# Editing a nanobody against Paenibacillus PhnB

The target was the PhnB protein from Paenibacillus. The site was a patch of beta strands and the loops beside it.

Target sequence: MAISLNVYLVTDGNGREAVEFYRDVFNAEVLAIQTFGEGPSSPDHPIPPEAKDRIMHASLQIGGSVLMLSDTFPGMEHTIGNHITVTVNTDTADEATRIFNKLEVGGEVKMPIQETFWSPAYGSVTDKFGVQFQISCTPNNA

Starting nanobody: QVQLVESGGGLVQVGGSLRLSCVVSGSISMLPYMGWYRQAPGKRREMVADIARQGYKRYAGSVKGRFTISRDNAKKTSYLQMNNVKPEDTGVYYCRLLSAGDYWGQGTQVTVSS

Co-folded model of the target and the binder:
Amino acid sequence: MAISLNVYLVTDGNGREAVEFYRDVFNAEVLAIQTFGEGPSSPDHPIPPEAKDRIMHASLQIGGSVLMLSDTFPGMEHTIGNHITVTVNTDTADEATRIFNKLEVGGEVKMPIQETFWSPAYGSVTDKFGVQFQISCTPNNA
Amino acid sequence: QVQLVESGGGLVQVGGSLRLSCVVSGSISMLPYMGWYRQAPGKRREMVADIARQGYKRYAGSVKGRFTISRDNAKKTSYLQMNNVKPEDTGVYYCRLLSAGDYWGQGTQVTVSS
Repeated sequence: MAISLNVYLVTDGNGREAVEFYRDVFNAEVLAIQTFGEGPSSPDHPIPPEAKDRIMHASLQIGGSVLMLSDTFPGMEHTIGNHITVTVNTDTADEATRIFNKLEVGGEVKMPIQETFWSPAYGSVTDKFGVQFQISCTPNNA
Repeated sequence: QVQLVESGGGLVQVGGSLRLSCVVSGSISMLPYMGWYRQAPGKRREMVADIARQGYKRYAGSVKGRFTISRDNAKKTSYLQMNNVKPEDTGVYYCRLLSAGDYWGQGTQVTVSS
């Protein structure tokens, strides 16, 4: 089996919102989703009411890739870093722009989507979940 | 393709113990959620136990205190330790994996006899 990488996001109670957001942003298909509230509670660790809607696991098909995510359980430490970005590559500038415009809602634009000397549409944004993205129309490797 | 294969089922006397195993094979990089479900004759498939990436374990009320879920990530294996079994534990036990997709095994029969 060849080496591969996948994105696995850890959210802090807003995982359901993140699933719906990325479903819309990327026109993604939800391949799996389960919340803590969909099963019986553990006798050792009863589920607080505020955890019932937290995502135990979810996965979305985004083009040829799969994004997975889960929420922390309440009380677990969660820290958002700033040293990793997710690159999004599209075949057309229109698609890159559409994705960028959706990602920036509630987020922070680092570089507005624009033509560069290497891409007809490139931009950089941190979305409302703190996830850093670079969006690029990638015409080809040539 | 991902495959889940359950083993360890069979006949067990009331009050006895049995350990089920589920081995995951194929192109899968992570095992963030693994669960055990069962289906008794004439009943719907129900969740028995599961374990999430966060380490949280859940148990159906009918099995809590008697069953224990665990996993061995190096062996890509989930276990269900069934202790003090009862006749109502009879059924086909299915392993479930939620990862890139939602995967099920073919099931292993557990029969509790008096």

All structures and outcomes here were computed, and none was checked by experiment. Numbering runs sequentially along each chain and follows no antibody scheme. Every edit was made to the nanobody, and each variant was built on the running best.

## The CDRs across the strands and the long loop

The first variant had serine in place of Pro32 in CDR1 and alanine in place of Ser99 in CDR3. The proline had rested against the target's Tyr8 and His57, while the serine's backbone had hydrogen-bonded to the target's His57 and Ser59. By the model's reckoning, this was a weaker binder than the starting design. It could not be placed reliably on the target, so its contacts were unknown. Losing the proline ring may have cost both packing and loop rigidity.

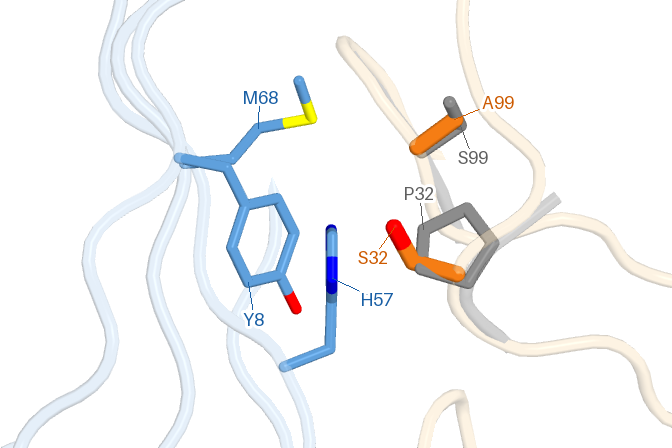
Serine in place of Pro32 and alanine in place of Ser99, with old side chains gray, new ones orange, and the target's Tyr8, His57 and Met68 blue. These views use one predicted model apiece and draw its polar contacts as dashes; the discussion ignores those that don't recur across predictions.

Next came glycine in place of Ser27 in CDR1 and histidine in place of Tyr59 in CDR2. The serine had touched the target's Met1, and the tyrosine had only grazed Pro40, Ser42 and Pro43 in the target's long loop. The predicted result was a gain over the running best, and both edits were carried forward.

Gly27 made no lasting contact, but His59 lay against the target's Asp44 and hydrogen-bonded to it through both backbone and side chain. In the nanobody framework, Gly61 gained backbone bonds to the target's Ser41 and Ser42, and Lys64 reached the target's Asp44. The nanobody's Gln54 lost its packing against the target's Phe36. Histidine can donate a hydrogen bond to a carboxylate, and closer engagement of the loop probably explained the gain, though neither edit was tested alone.

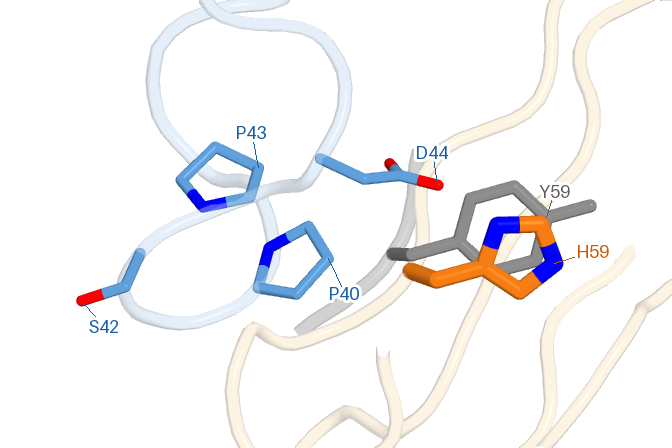
Histidine in place of Tyr59, beside the target's Pro40, Ser42, Pro43 and Asp44.

Another variant put tryptophan in place of Ala52 and lysine in place of Arg58, both in CDR2. Each old residue had touched the target's Met56. The arginine had also lain against the target's Phe36 and Pro40, bonding to that phenylalanine's backbone. Grafting these edits onto the running best greatly loosened its predicted grip, and no dependable binding mode emerged. Tryptophan may have been too bulky, and lysine lacks arginine's flat, hydrogen-bonding guanidinium group.

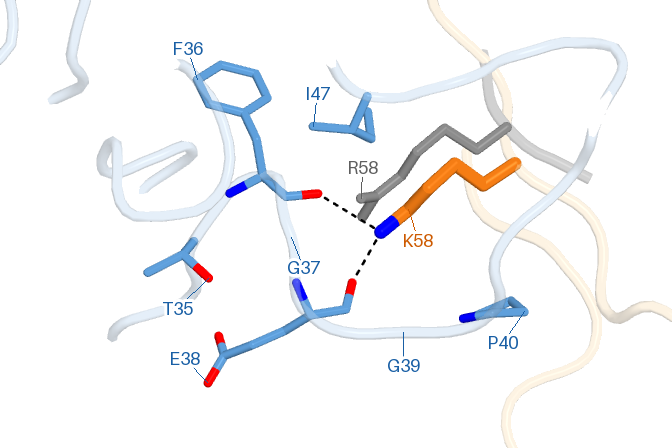
Lysine in place of Arg58, with the target's Thr35 through Pro40 and Ile47.

The nanobody then received threonine in place of Tyr33 in CDR1 and tyrosine in place of His59. Tyr33 had covered the target's Gln34 and Met56, and His59 had held the target's Asp44. The computed outcome was a steep decline, with the complex left uncertain. Since the starting design had docked with tyrosine at 59, I suspect that losing the aromatic ring at 33 contributed.

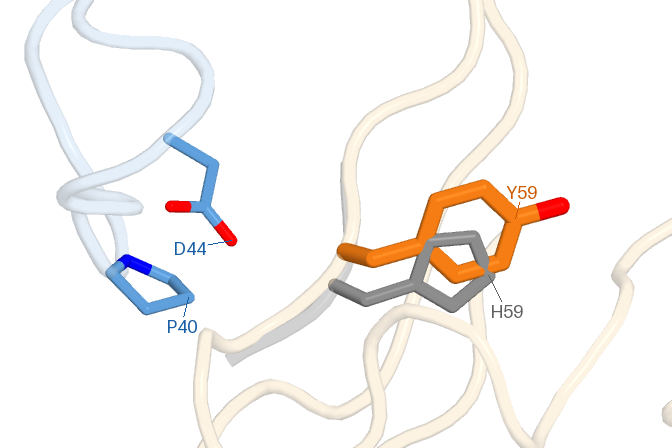
Tyrosine in place of His59, near the target's Pro40 and Asp44.

## Around the target's Tyr8, Gln34 and His57

Phenylalanine in place of Met30 in CDR1 was paired with glutamate in place of Arg96 in CDR3. The methionine had leaned on the target's Tyr8, and the arginine had just brushed the target's Gln34. In the model, this variant seemed to bind far less strongly than the running best. With no trustworthy structure, I could not separate the possible costs of a rigid ring and a reversed charge.

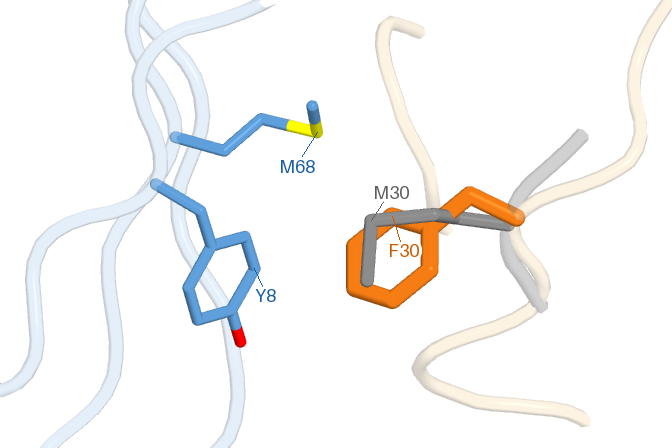
Phenylalanine in place of Met30, with the target's Tyr8 and Met68.

Lysine in place of Arg58 was also tried with threonine in place of Ser99. The arginine had contacted the target's Phe36, Pro40 and Met56, and the serine's backbone had bonded to the target's His57 and Ser59. The model judged this a much weaker binder than the running best and gave it no clear placement. Lysine was again a suspect, but threonine's branched side chain could also have disturbed the CDR3 backbone.

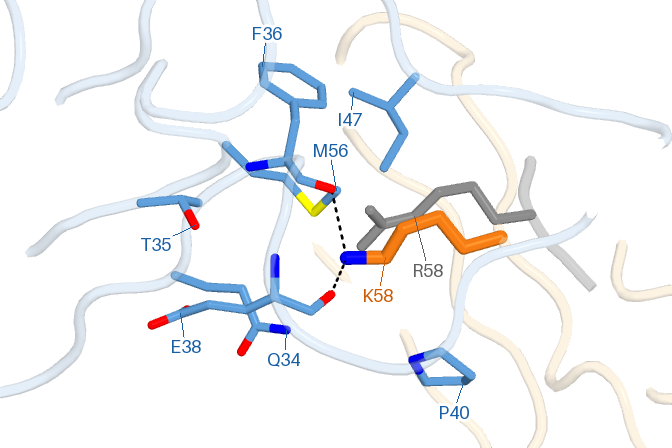
Lysine in place of Arg58, among target residues including Phe36, Pro40, Ile47 and Met56.

Within CDR3, phenylalanine in place of Leu98 accompanied alanine in place of Ser99. The leucine had nestled against the target's Gln34 and His57, next to the serine's backbone bonds. Predicted binding showed a large loss relative to the running best, and no contacts could be trusted. The ring may have fitted poorly. Alanine can make the same backbone bonds as serine, so any cost from it was presumably indirect, perhaps through loop shape.

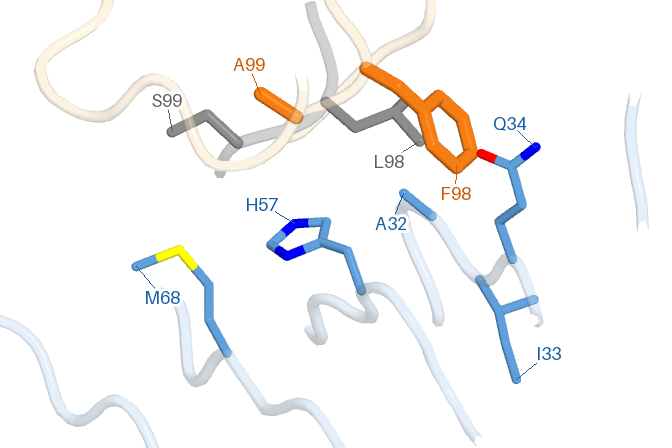
Phenylalanine in place of Leu98 and alanine in place of Ser99, near the target's Ala32, Gln34, His57 and Met68.

The next edits were glycine in place of Ala52 and lysine in place of Ser99. The alanine had met the target's Met56, and the serine had bonded to the target's His57 and Ser59. Adding the pair sharply weakened the running best's modelled hold and left its orientation unresolved. Glycine removed a packing methyl group, while a long, charged lysine may have been hard to fit against the strands.

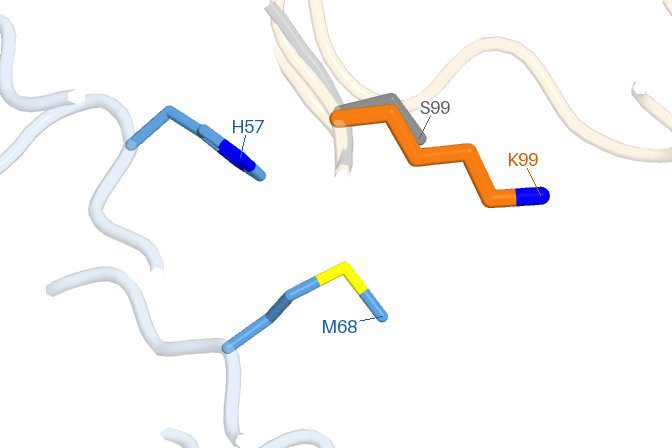
Lysine in place of Ser99, beside the target's His57 and Met68.

CDR3 was then given glycine in place of Arg96 and methionine in place of Leu98. The arginine had lightly touched the target's Gln34, and the leucine had sat against the target's Gln34 and His57. The predicted outcome was a large decline, without a credible complex. A more flexible backbone and side chain might together have left CDR3 poorly organized.

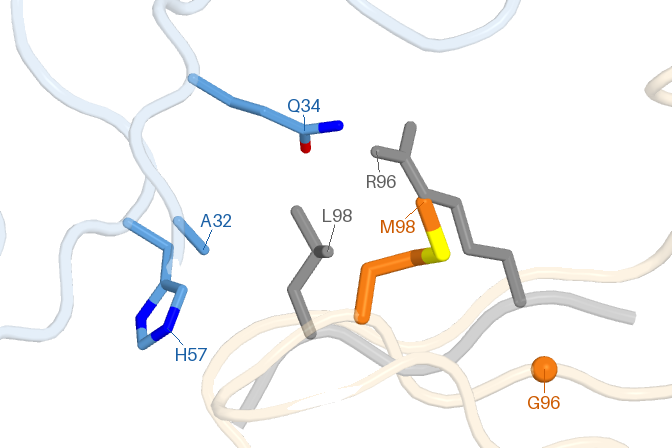
Glycine in place of Arg96 and methionine in place of Leu98, with the target's Ala32, Gln34 and His57.

## CDR2 near the target's Phe36, and the CDR3 rim

In CDR2, glutamate in place of Asp50 came with leucine in place of Tyr56. The aspartate had scarcely reached the target's Gln34 and Met56. The tyrosine had packed against the target's Phe36 and Phe73 and bonded to the backbone of its His45. This variant appeared in the prediction to bind more strongly than the running best, and both edits were kept.

Glu50 now touched the target's Pro40, while Leu56 retained only the contact with the target's Phe36. The nanobody's Arg58 left the target's Met56 and gained its Pro43, His45 and Ile47, and the nanobody's Arg53 lost a hydrogen bond to the target's Tyr8. The longer acid and the smaller hydrophobic side chain may jointly have let the target's loop settle around the arginine at 58.

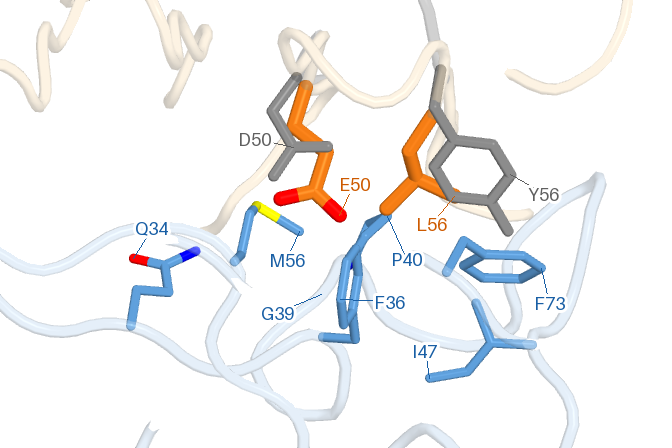
Glutamate in place of Asp50 and leucine in place of Tyr56, among target residues including Phe36, Pro40, Met56 and Phe73.

Asparagine in place of Lys57 in CDR2 was combined with tryptophan in place of Gly101 in CDR3. The lysine had skimmed the target's Asp44 and His45, and the glycine the target's Leu31, Ala32 and Ser59. By the model's estimate, this was a far weaker binder than the running best, with no settled position. Such faint contacts did not explain the loss, though tryptophan might have crowded the strands.

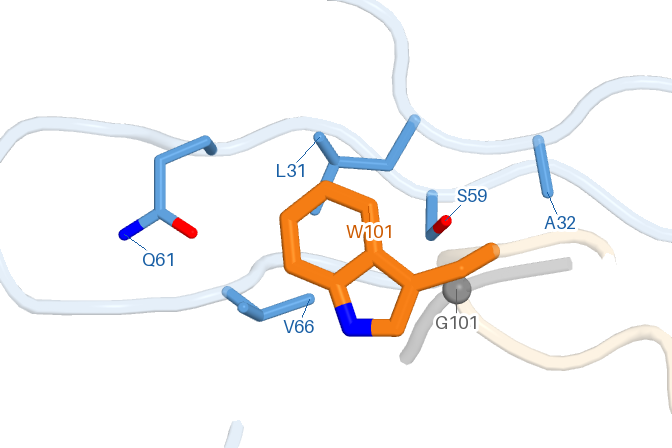
Tryptophan in place of Gly101, laid onto the earlier design's pose beside the target's Leu31, Ala32, Ser59, Gln61 and Val66.

A further variant carried leucine in place of Tyr33 and valine in place of Ala52. Both old residues had touched the target's Met56, and the tyrosine had also packed against and hydrogen-bonded to the target's Gln34. Computed binding fell far below that of the running best, and the arrangement was uncertain. Leucine cannot replace a hydroxyl's hydrogen bond, and valine may have overfilled the space that alanine occupied.

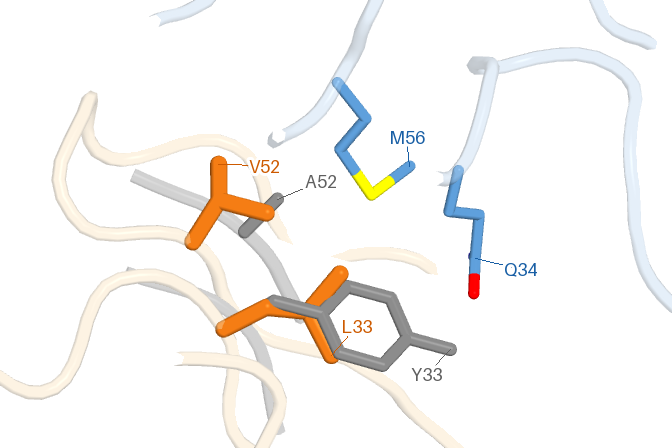
Leucine in place of Tyr33 and valine in place of Ala52, with the target's Gln34 and Met56.

Then came asparagine in place of Leu56 and methionine in place of Arg58. The leucine had rested on the target's Phe36. The arginine had bonded to that residue's backbone while lying among the target's Pro40, Pro43, His45 and Ile47. These edits greatly loosened the running best's predicted grip, leaving no reliable interface. Asparagine was probably a poorer partner for an aromatic ring, and methionine lacks arginine's hydrogen-bond donors.

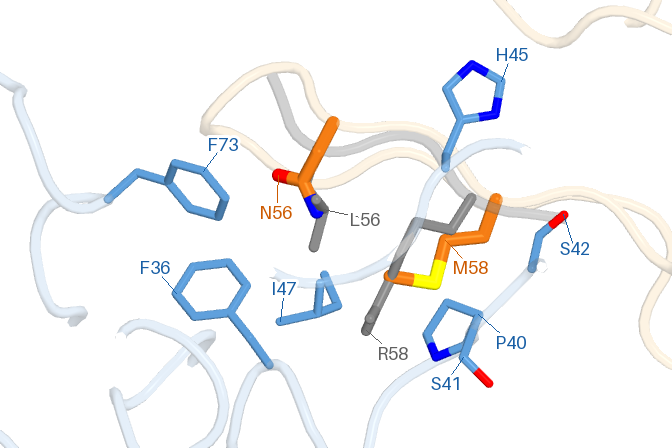
Asparagine in place of Leu56 and methionine in place of Arg58, near the target's Phe36, Pro40, His45, Ile47 and Phe73.

Tryptophan in place of Ala52 returned, now with phenylalanine in place of Asp102 in CDR3. The alanine had abutted the target's Met56, whereas the aspartate had hardly touched the target's Leu31 and Ala32. The modelled outcome was a severe decline, with no convincing docking. Variants with glycine, valine or tryptophan at 52 had all fared badly, suggesting that a methyl group suited the spot, although each carried another edit.

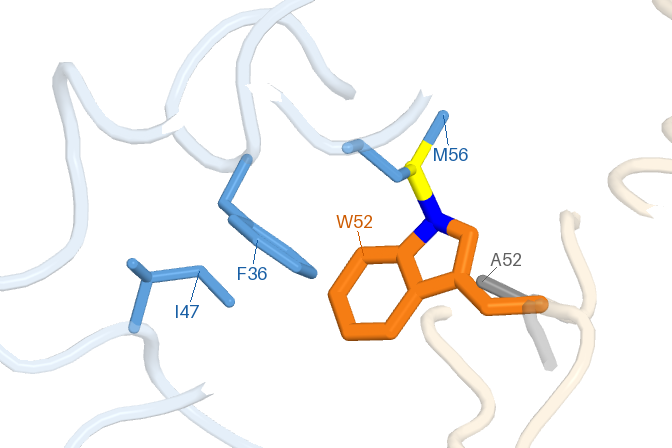
Tryptophan in place of Ala52, with the target's Phe36, Ile47 and Met56.

Phenylalanine in place of Gln54 in CDR2 was tried with tyrosine in place of His59. The glutamine had touched the target's Phe36 in the running best and bonded to the backbones of the target's Met56 and Asp71. The histidine had engaged the target's Asp44. The prediction suggested much weaker binding than for the running best.

Phe54 touched the target's Met76 instead of the glutamine's partners. Tyr59 kept the packing and backbone bonds to the target's Asp44 but lacked histidine's side-chain bond. Packing was also lost between the nanobody's Tyr33 and the target's Gln34, and between the nanobody's Arg58 and the target's Pro43. The missing side-chain hydrogen bonds were a plausible cause, with each edit's share unknown.

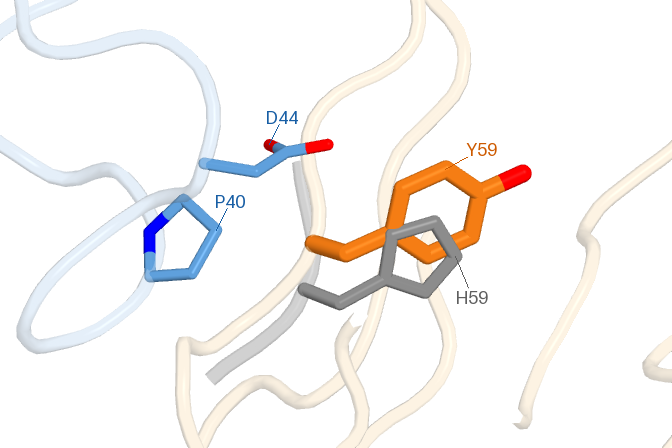
Tyrosine in place of His59, alongside the target's Pro40 and Asp44.

## The whole interface

The best design had glycine in place of Ser27, glutamate in place of Asp50, leucine in place of Tyr56 and histidine in place of Tyr59. It was predicted to bind far better than the start, with moderate confidence in its interface.

Final nanobody: QVQLVESGGGLVQVGGSLRLSCVVSGGISMLPYMGWYRQAPGKRREMVAEIARQGLKRHAGSVKGRFTISRDNAKKTSYLQMNNVKPEDTGVYYCRLLSAGDYWGQGTQVTVSS

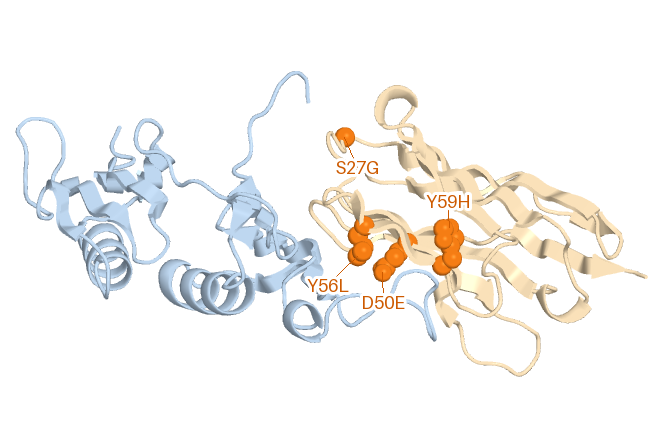
The final complex, with the target pale blue, the nanobody pale orange and side chains that differ from the start as orange spheres.

The predictions favored a binder that held both the target's strands and its long loop. On the loop side, that meant histidine at 59 for the target's Asp44, and arginine at 58 to bond to the target's Phe36 backbone and pack within the loop. Glutamate at 50 and leucine at 56 were favored as a pair, and framework residues Met47, Gly61 and Lys64 added loop contacts.

Over the strands, the favored nanobody kept Met30 and Pro32 against the target's Tyr8, and an aromatic Tyr33 and small Ala52 on the target's Met56. Its polar Gln54 bonded to target backbone. Its Leu98 packed against the target's His57, while the backbone of its small Ser99 and Ala100 bonded to that same strand.

The predictions argued against resizing 52, replacing Ser99 or Arg96, giving up the hydrogen-bonding side chains at 33, 54, 58 and 59, or adding aromatic bulk at 30 or in CDR3. Because the edits all came in pairs, each single-position preference remained an inference.